Engineer: The target is the ribosomal protein bS18 alanine N-acetyltransferase from Synechococcales, and the binder is an antibody Fv.
Target sequence: MVTGPAPLSLSDLAACLQLDQQALGGLWTESQWRTELQEASRPGVGLWQGEALVAMACGWLILDELHITVVAVDPQWRRLGLGQQVLAALLAEARGRAASRATLEVATGNGAARGLYARFGFRDAGIRRGYYRSGEDALIQWLDLRT
Starting Fv: VH: EVQLQESGPSLVKPSQTLSLTCSVTGDSVKKHPWSWIRKFPGNKLEYMGYISSDGYTVYHPSLKSRISITRDTSKNQYYLQLNSVTTEDTATYYCARSYLDYWGQGTSVTVSS VL: DIVLTQSPATLSVTPGDSVSLSCRASQSVIERLHWYQQKSHESPRLLIKYVDERASGIPSRFSGSGSGTDFTLSINSVETEDFGMYFCQQISSQPLTFGGGTKLEIK

In silico complex, binder last:
Amino acid sequence: MVTGPAPLSLSDLAACLQLDQQALGGLWTESQWRTELQEASRPGVGLWQGEALVAMACGWLILDELHITVVAVDPQWRRLGLGQQVLAALLAEARGRAASRATLEVATGNGAARGLYARFGFRDAGIRRGYYRSGEDALIQWLDLRT
Amino acid sequence: EVQLQESGPSLVKPSQTLSLTCSVTGDSVKKHPWSWIRKFPGNKLEYMGYISSDGYTVYHPSLKSRISITRDTSKNQYYLQLNSVTTEDTATYYCARSYLDYWGQGTSVTVSS
Amino acid sequence: DIVLTQSPATLSVTPGDSVSLSCRASQSVIERLHWYQQKSHESPRLLIKYVDERASGIPSRFSGSGSGTDFTLSINSVETEDFGMYFCQQISSQPLTFGGGTKLEIK
């Protein structure tokens, strides 16, 4: 049974590192994850199957804007709506903290992530060409949180 | 109508602490991030930092060792404290709401012997 | 730190002229760029947020455009009340930074 969503904390460090490796190929180091989990301006939420973290979403609050930095789902748990659940929870936390807008970057070729964001109403705001190491462009999107 | 008003000394001696108050009416200091910005002679703006709706603070790295932003929600005020000032801290200081959509009038502070 | 370079430093125009003010970022600000106006002896006023979204009460003669690192504030048919300083600001990454400003003055 999947439980949560629940706030991530420093006690979840090992779980975040494991999911990051499995879903994202190791986006951040242990030191970077420690900072993410300790900073009040960096909310994160997770979904759990037993003791395993199976999905997470993280962001940075800058003034009253949420910059979404991570949405990750364990590959063995994809297509069960978990990405939608963690993203919804992160957005709800940001709203409760007076955020008025959320923003993110997504690879133009990442159809699954773009489809998820479209269901939340994220709109295109620009393209950063050659943003990723692969040379792929990043699509910049935003969502008004006040409606 | 949201209004912000800075108050504090206009003259501070080097090595002393600069203390400023921002009084807010028409809104709550609990509801938004609240910022301090300064404008140096020569029209250069610097974003000094803010206090969030949750009460956590974010500071410009060059100021982190000597800046403090605090608030008193019962008085609907928030504060700037800048320690160990030098003449290079001479500026007009502004308080402002979140997107900087509401600014105070600004208060001119000179740091001089 | 993201450096914002505004040009020109001074722009002299006659009321009724249309003008463009430039803001260039040292790295992408992912459309998190705002514009402010500051007239003599006044506080800054927010004009444009997020590149092209006019703030409340801002006349339609003000518009913004751009993406990535290159941004423009346009003023169609400058009015006498528009003279003053214009600043861009990024909120993409800490520390939050402002451009050096463009002075719009009467010719």
């Amino acid at each position: 049974m999947v439980t949560g969503p629940a706030p991530l904390s420093l006690s979840d460090l090992a779980a975040c590192l494991q999911l990051d490796q499995q879903a994202l190929g190791g986006l951040w180091t242990e030191s970077q994850w420690r900072t993410e989990l300790q900073e009040a301006s960096r909310p994160g939420v997770g979904l759990w199957q037993g003791e395993a973290l199976v999905a997470m979403a993280c962001g940075w609050l800058i003034l009253d804007e949420l910059h979404i930095t991570v949405v990750a789902v364990d590959p063995q748990w994809r297509r069960l709506g978990l990405g939608q659940q963690v993203l919804a929870a992160l957005l709800a936390e940001a709203r409760g903290r007076a955020a008025s807008r959320a923003t993110l970057e997504v690879a133009t070729g990442n159809g699954a992530a773009r489809g998820l964001y479209a269901r939340f109403g994220f709109r295109d705001a620009g393209i950063r060409r050659g943003y990723y190491r692969s040379g792929e462009d990043a699509l910049i999107q935003w969502l008004d949180l006040r409606t | 109508e949201v209004q912000l008003q800075e108050s504090g000394p206009s003259l501070v001696k080097p090595s002393q602490t600069l203390s400023l108050t921002c009084s807010v009416t028409g809104d709550s200091v609990k509801k938004h991030p609240w910022s301090w910005i300064r404008k140096f002679p020569g029209n250069k703006l610097e974003y000094m930092g803010y206090i969030s709706s949750d009460g956590y603070t974010v500071y410009h790295p060059s100021l982190k060792s000597r800046i403090s932003i605090t608030r008193d929600t019962s008085k609907n005020q928030y504060y700037l404290q800048l320690n160990s000032v030098t003449t290079e801290d001479t500026a007009t200081y502004y308080c402002a709401r979140s997107y900087l959509d509401y600014w105070g009038q600004g208060t001119s502070v000179t740091v001089s012997s | 730190d993201i450096v914002l370079t505004q040009s020109p430093a001074t722009l002299s125009v006659t009321p009724g002229d249309s003008v463009s003010l430039s803001c260039r970022a040292s790295q992408s600000v992912i459309e998190r760029l705002h514009w402010y106006q500051q007239k003599s002896h006044e506080s800054p006023r927010l004009l444009i947020k997020y590149v092209d979204e006019r703030a409340s009460g801002i006349p339609s003669r003000f518009s913004g455009s751009g993406s990535g690192t290159d941004f423009t504030l346009s003023i169609n048919s400058v009015e006498t009340e528009d003279f003053g300083m214009y600043f861009c600001q990024q909120i993409s990454s800490q520390p939050l930074t402002f451009g050096g400003g463009t002075k719009l003055e009467i010719k």
Where is the site?

Analyst: It centers on the target's I62, L63, D64 and E65, where a strand turns into a loop, along with neighboring strands and a helix carrying R97. Numbering is sequential along each chain. All structures and outcomes here are computed, so experiments could disagree.

Engineer: The first step changes light-chain R to Y at position 32 and L to D at position 96. R32 salt-bridges target E65 and hydrogen-bonds to H67; L96 packs against target L63. I can only afford variants that improve binding. Does this qualify?

Analyst: It doesn't; predicted binding drops sharply, with no reliable pose. Losing the salt bridge or putting a charge against leucine could each explain it. The starting design remains our template.

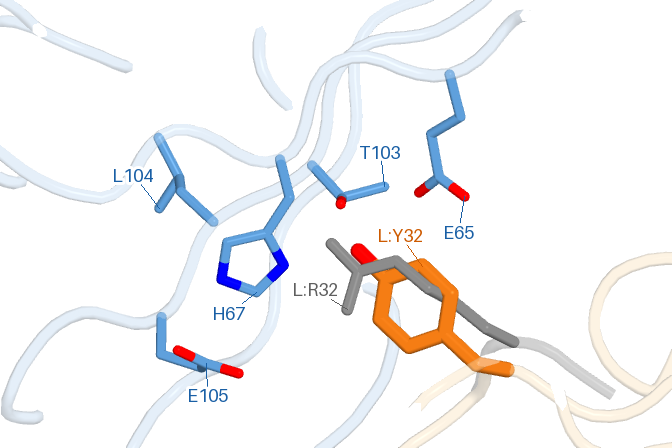
Light-chain R to Y at position 32, overlaid on the earlier pose near target E65, H67 and T103, with old side chains gray, new ones orange and the target blue. These views use one predicted model apiece and draw its polar contacts as dashes; the text counts only contacts that most of the models share.

Engineer: Next come heavy-chain S to G at position 98 and Y to S at position 99, plus light-chain Q to L at position 94. S98 and Y99 contact target D64, Y99 also hydrogen-bonds to target S100, and Q94 touches nothing steadily. True or false: this would outperform the template.

Analyst: True, as predicted, and it becomes the template. G98 and S99 only graze the target, and L94 makes no lasting contact. Smaller side chains may relieve crowding, but the contacts don't explain the gain.

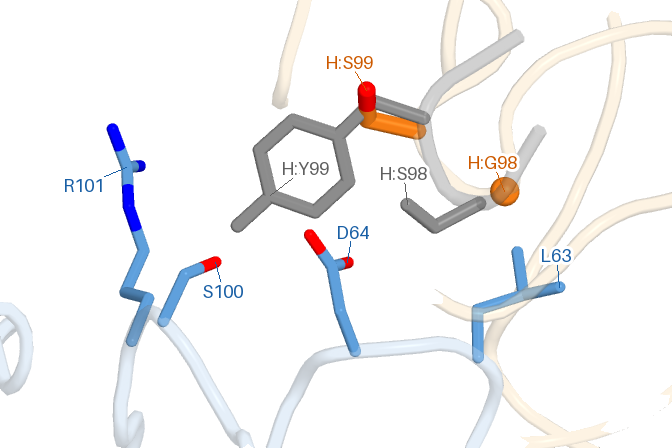
Heavy-chain S to G at position 98 and Y to S at position 99, near target L63, D64 and S100.

Engineer: Take heavy-chain Y to R at position 50 and S to G at position 99, with light-chain S to D at position 92. Y50 packs on target L63 and hydrogen-bonds to its backbone; both serines barely reach the target. Stronger or weaker?

Analyst: Much weaker in the prediction, which finds no convincing pose. Replacing the ring beside that leucine with a charge is a plausible cause, though it isn't isolated.

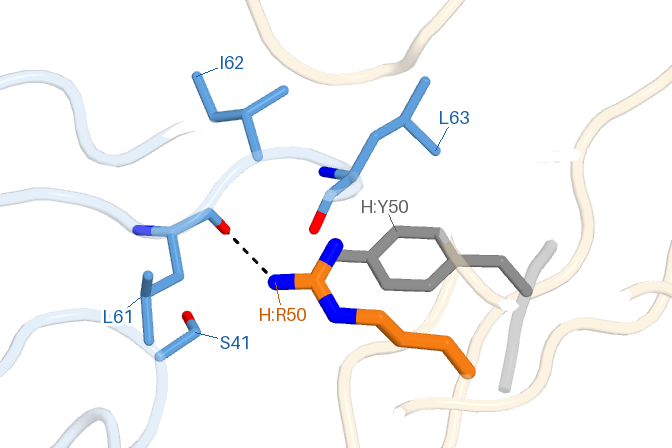
Heavy-chain Y to R at position 50, near target L61, I62 and L63.

Engineer: Now heavy-chain P to V at position 33 and light-chain I to Q at position 91. P33 rests on target L63 and D64; I91 just brushes target I62, L63, E65 and H67. True or false: these would favor binding.

Analyst: True in the model, so both carry forward. V33 and Q91 pack on target L63, and Q91 hydrogen-bonds to target D64 and the I62 backbone. Heavy-chain Y47 now reaches target L63, and light-chain L94 reaches target I62. An amide probably suits these polar groups, which isoleucine's side chain cannot bond with, though valine may contribute too.

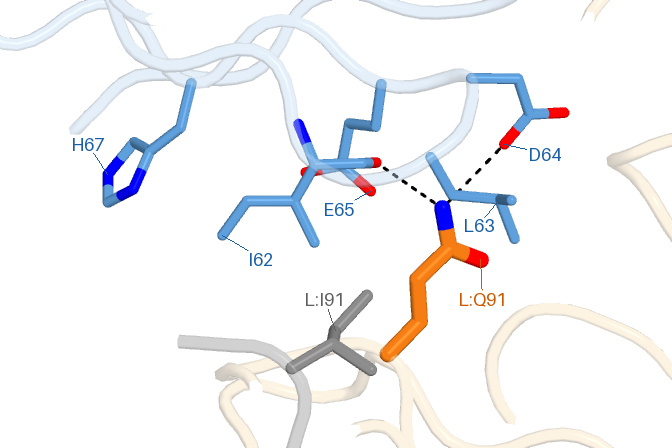
Light-chain I to Q at position 91, near target I62, L63 and D64.

Engineer: Consider heavy-chain Y to H at position 50 and Y to K at position 56, with light-chain L to R at position 94. Y50 holds target L63, Y56 lies against target A40 and S41, and L94 against target I62. A better or a worse binder?

Analyst: A far worse one, as modelled, with no trustworthy pose. Each change makes a packing residue more polar, which may undo the hydrophobic fit.

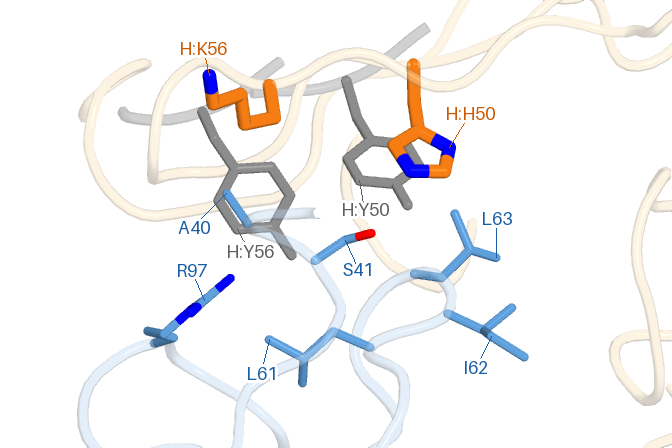
Heavy-chain Y to H at position 50 and Y to K at position 56, near target S41, L63 and R97.

Engineer: This step changes light-chain I to S at position 30 and R to K at position 32. I30 packs on target R128; R32 salt-bridges target E65 and hydrogen-bonds to T103. Is binding diminished?

Analyst: No; predicted binding is enhanced, and this becomes the template. S30 hydrogen-bonds to target R128. K32 keeps its predecessor's bonds, packs on target T103 and adds a hydrogen bond to H67. Lysine's compact tip may fit better while preserving the charge, but either change could be responsible.

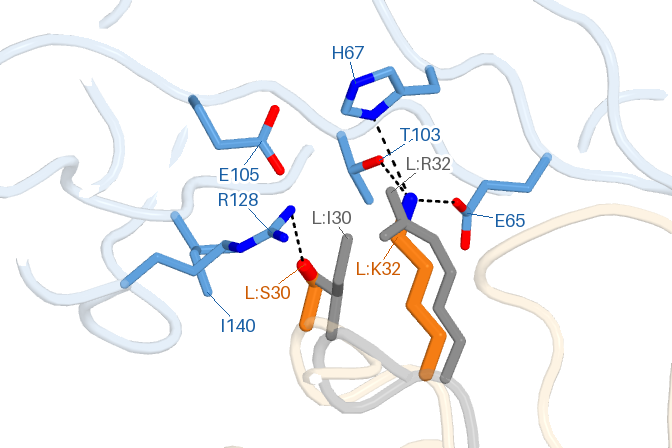
Light-chain I to S at position 30 and R to K at position 32, near target E65, H67, T103 and R128.

Engineer: Next, heavy-chain K to G at position 31 and V to D at position 58. K31 skims target A98, and V58 has no steady contact. Does this earn a place in my budget?

Analyst: It doesn't; computed binding goes down. G31 still skims the same residue and D58 stays clear of the target, so the contacts leave the loss unexplained.

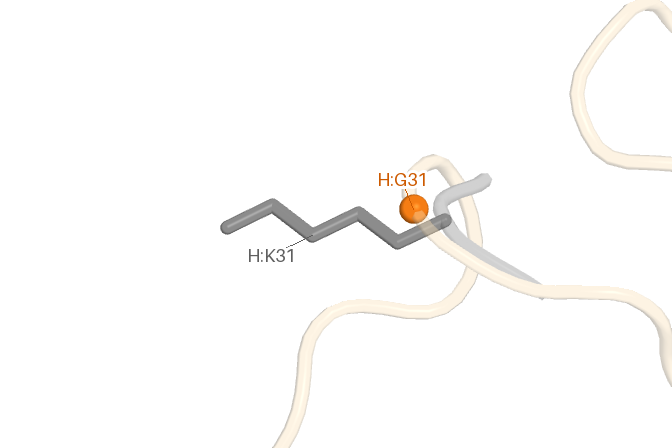
Heavy-chain K to G at position 31, with no target residue close enough to draw.

Engineer: Take light-chain D to N at position 52 and S to N at position 93. D52 sits off the interface, and S93 grazes target I62. True or false: this would beat the template.

Analyst: False; the two are predicted to roughly tie, so the template stays. Neither asparagine makes a new contact, which may be why.

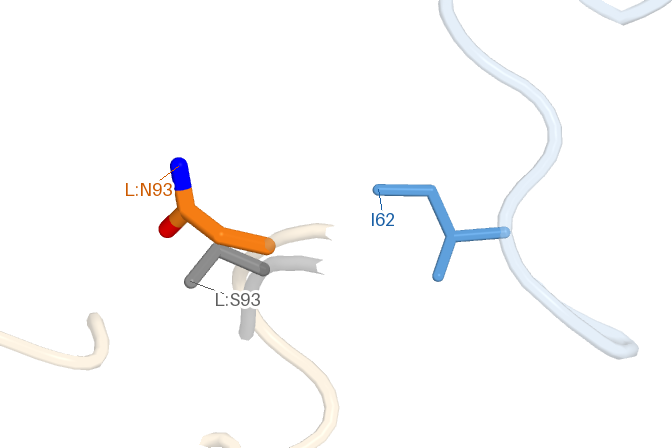
Light-chain S to N at position 93, beside target I62.

Engineer: Now heavy-chain D to T at position 54 and light-chain Q to Y at position 91. D54 salt-bridges target R97; Q91 bonds to target D64 and the I62 backbone. Stronger or weaker?

Analyst: Predicted to be far weaker. T54 merely packs on target R97. Y91 packs broadly and hydrogen-bonds to target E65, but loses glutamine's bonds. Light-chain K32 gains a salt bridge to target E105, while light-chain S30 loses its bond to target R128. The added contacts apparently cannot replace the original polar pairings.

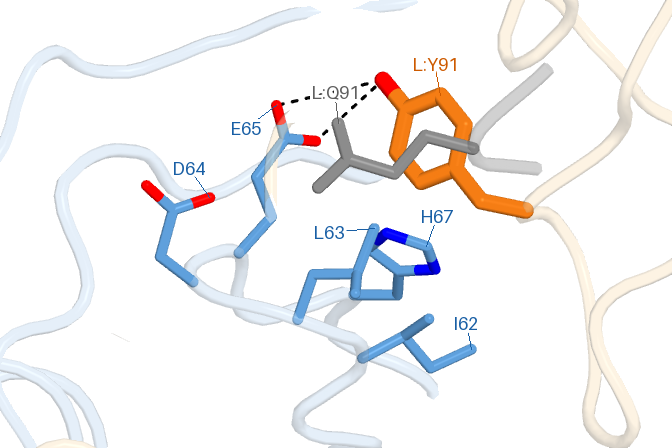
Light-chain Q to Y at position 91, near target I62, D64, E65 and H67.

Engineer: Consider heavy-chain Y to T at position 56, with light-chain R to L at position 54 and S to N at position 93. Y56 hydrogen-bonds to target E39 and packs on A40 and S41; R54 has no steady contact, and S93 brushes target I62. True or false: these would favor binding.

Analyst: False; predicted binding is essentially unaffected, and the template stands. T56 and L54 make no steady contact, and N93 only brushes the target. Light-chain E53 also loses its salt bridge to target R101, suggesting these outer contacts are dispensable.

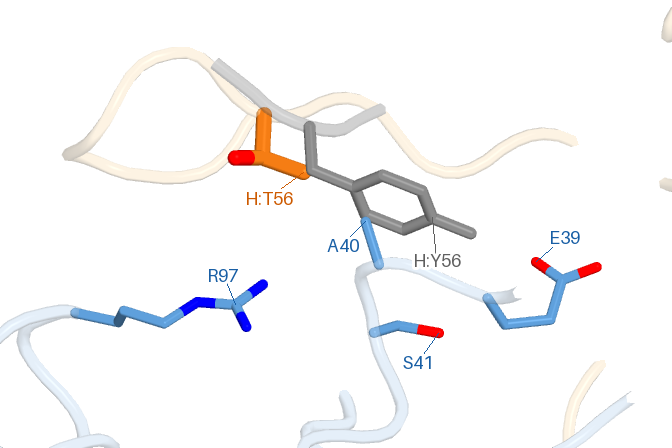
Heavy-chain Y to T at position 56, near target E39, A40 and S41.

Engineer: Next, heavy-chain S to Y at position 53 and light-chain L to R at position 96. S53 hydrogen-bonds to the backbone of target R97, and L96 packs on target L63. Better or worse?

Analyst: Far worse in the model, with no dependable pose. Tyrosine may be too bulky there, and arginine, like the earlier aspartate, puts a charge against the target's leucine.

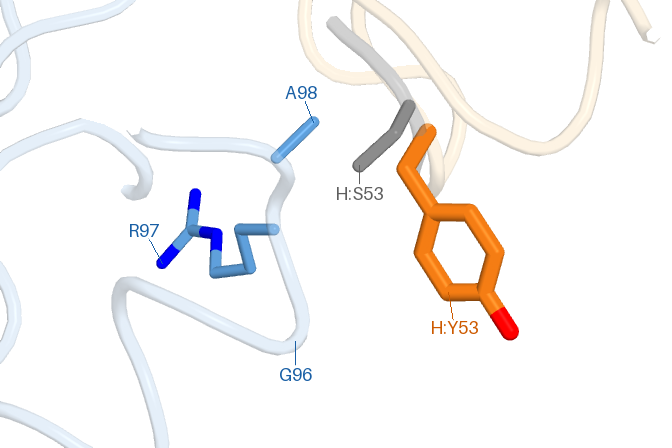
Heavy-chain S to Y at position 53, overlaid on the earlier pose near target G96, R97 and A98.

Engineer: Take light-chain E to I at position 31 and S to N at position 93. E31 barely meets target A125 and I140, and S93 skims target I62. Is binding diminished?

Analyst: No; it is predicted to improve, giving a new template. I31 packs on target I140, while N93 has no steady contact and light-chain S30 loses its hydrogen bond. Since N93 appeared in two neutral steps, the likelier cause is isoleucine matching a nonpolar patch.

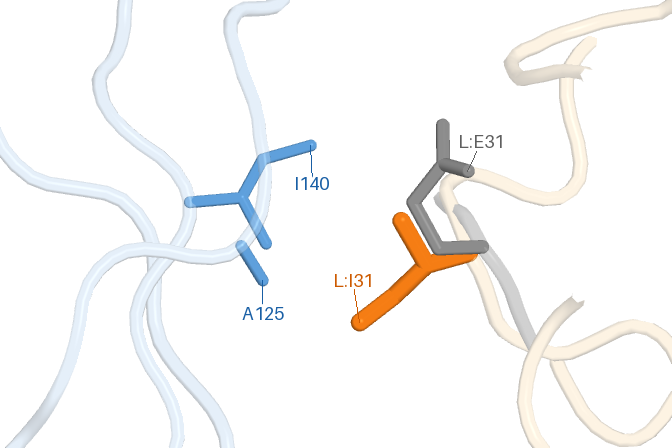
Light-chain E to I at position 31, near target A125 and I140.

Engineer: Now heavy-chain H to A at position 32 and Y to T at position 56. H32 grazes target A98; Y56 lies on target S41 and R97. Is this worth my budget?

Analyst: No; predicted binding is flat. A32 still grazes the target, and T56 barely reaches target A40 and R97. Neither ring seems essential.

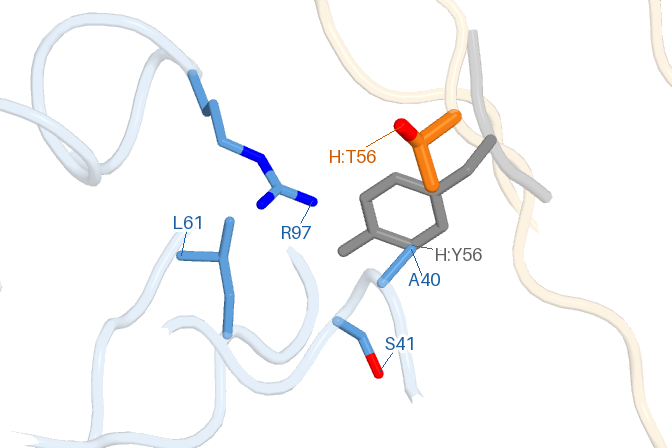
Heavy-chain Y to T at position 56, near target A40, S41 and R97.

Engineer: Suppose heavy-chain Y to T at position 56, removing that same packing, comes with heavy-chain K to T at position 30, which has no steady contact. True or false: this would outperform the template.

Analyst: False; the prediction is a near tie. T30 stays clear and T56 hardly touches the target, again suggesting the tyrosine adds little.

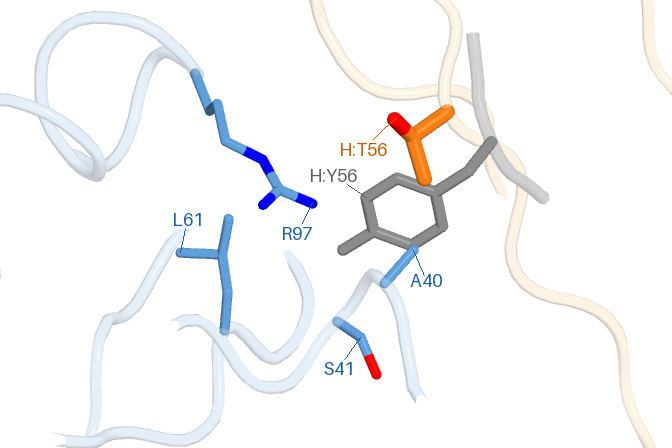
Heavy-chain Y to T at position 56, beside target A40, S41, L61 and R97.

Engineer: Then pair heavy-chain K to T at position 30, off the interface, with heavy-chain S to G at position 53, where serine bonds to the target R97 backbone. Stronger or weaker?

Analyst: Neither; it is modelled about on par, so the template stays. T30 remains clear, and G53 loses the bond, only brushing target G96, R97 and A98. Given the tyrosine variant, small size may matter more here than the hydroxyl.

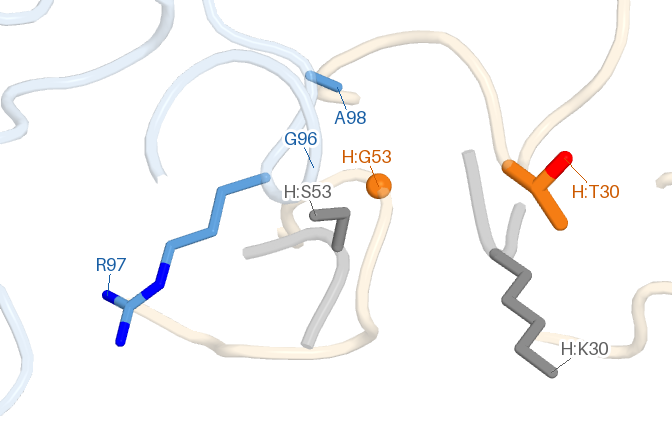
Heavy-chain K to T at position 30 and S to G at position 53, with target G96, R97 and A98.

Engineer: Consider heavy-chain V to P at position 33, Y to P at position 50 and S to E at position 99. V33 and Y50 pack on target L63, and S99 grazes target D64. True or false: these would favor binding.

Analyst: False; they are predicted to disfavor it heavily, leaving no credible pose. P50 removes the ring and may distort its strand, while E99 could repel target D64. P33 was tolerated in the starting design, so it is less suspect.

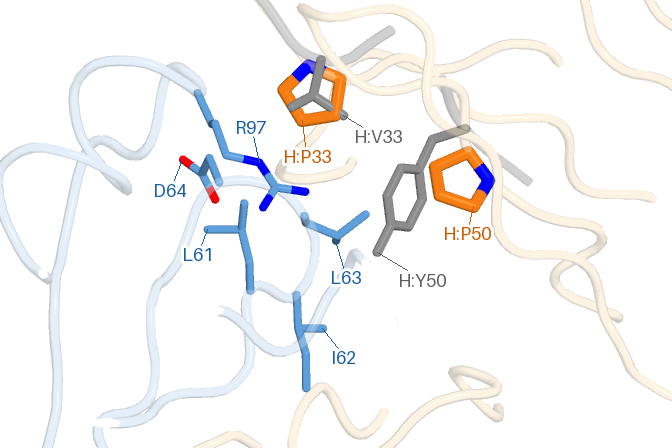
Heavy-chain V to P at position 33 and Y to P at position 50, near target I62, L63 and D64.

Engineer: Which design is best overall?

Analyst: The template that gained light-chain I31 and N93. It also carries heavy-chain V33, G98 and S99, and light-chain S30, K32, Q91 and L94. Its predicted binding is far better than the start's, with a confidently modelled interface.
Its sequence: VH: EVQLQESGPSLVKPSQTLSLTCSVTGDSVKKHVWSWIRKFPGNKLEYMGYISSDGYTVYHPSLKSRISITRDTSKNQYYLQLNSVTTEDTATYYCARGSLDYWGQGTSVTVSS VL: DIVLTQSPATLSVTPGDSVSLSCRASQSVSIKLHWYQQKSHESPRLLIKYVDERASGIPSRFSGSGSGTDFTLSINSVETEDFGMYFCQQQSNLPLTFGGGTKLEIK

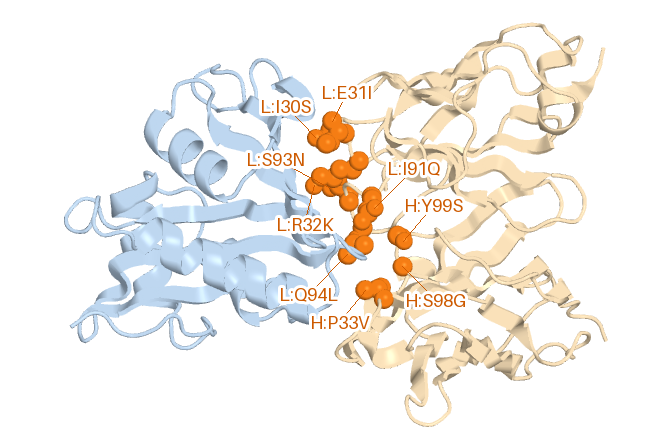
The whole final complex, with the target pale blue, the binder pale orange and side chains that differ from the start as orange spheres.

Engineer: What does this target want from a binder?

Analyst: The predictions favor surrounding target L63 with nonpolar and aromatic side chains: heavy-chain V33, Y47 and Y50, and light-chain L96. Light-chain L94 and I31 offer similar packing to target I62 and I140. Around these, they favor matched polar partners: light-chain Q91 for target D64 and the I62 backbone, a positive light-chain K32 for target E65, and an acidic heavy-chain D54 for target R97. Small residues suit heavy-chain positions 53, 98 and 99, while heavy-chain 56 tolerates threonine.

They argue against charges beside target L63, replacing heavy-chain Y50, and trading those polar partners for bulky rings. Because changes came in groups, each single-position preference remains an inference.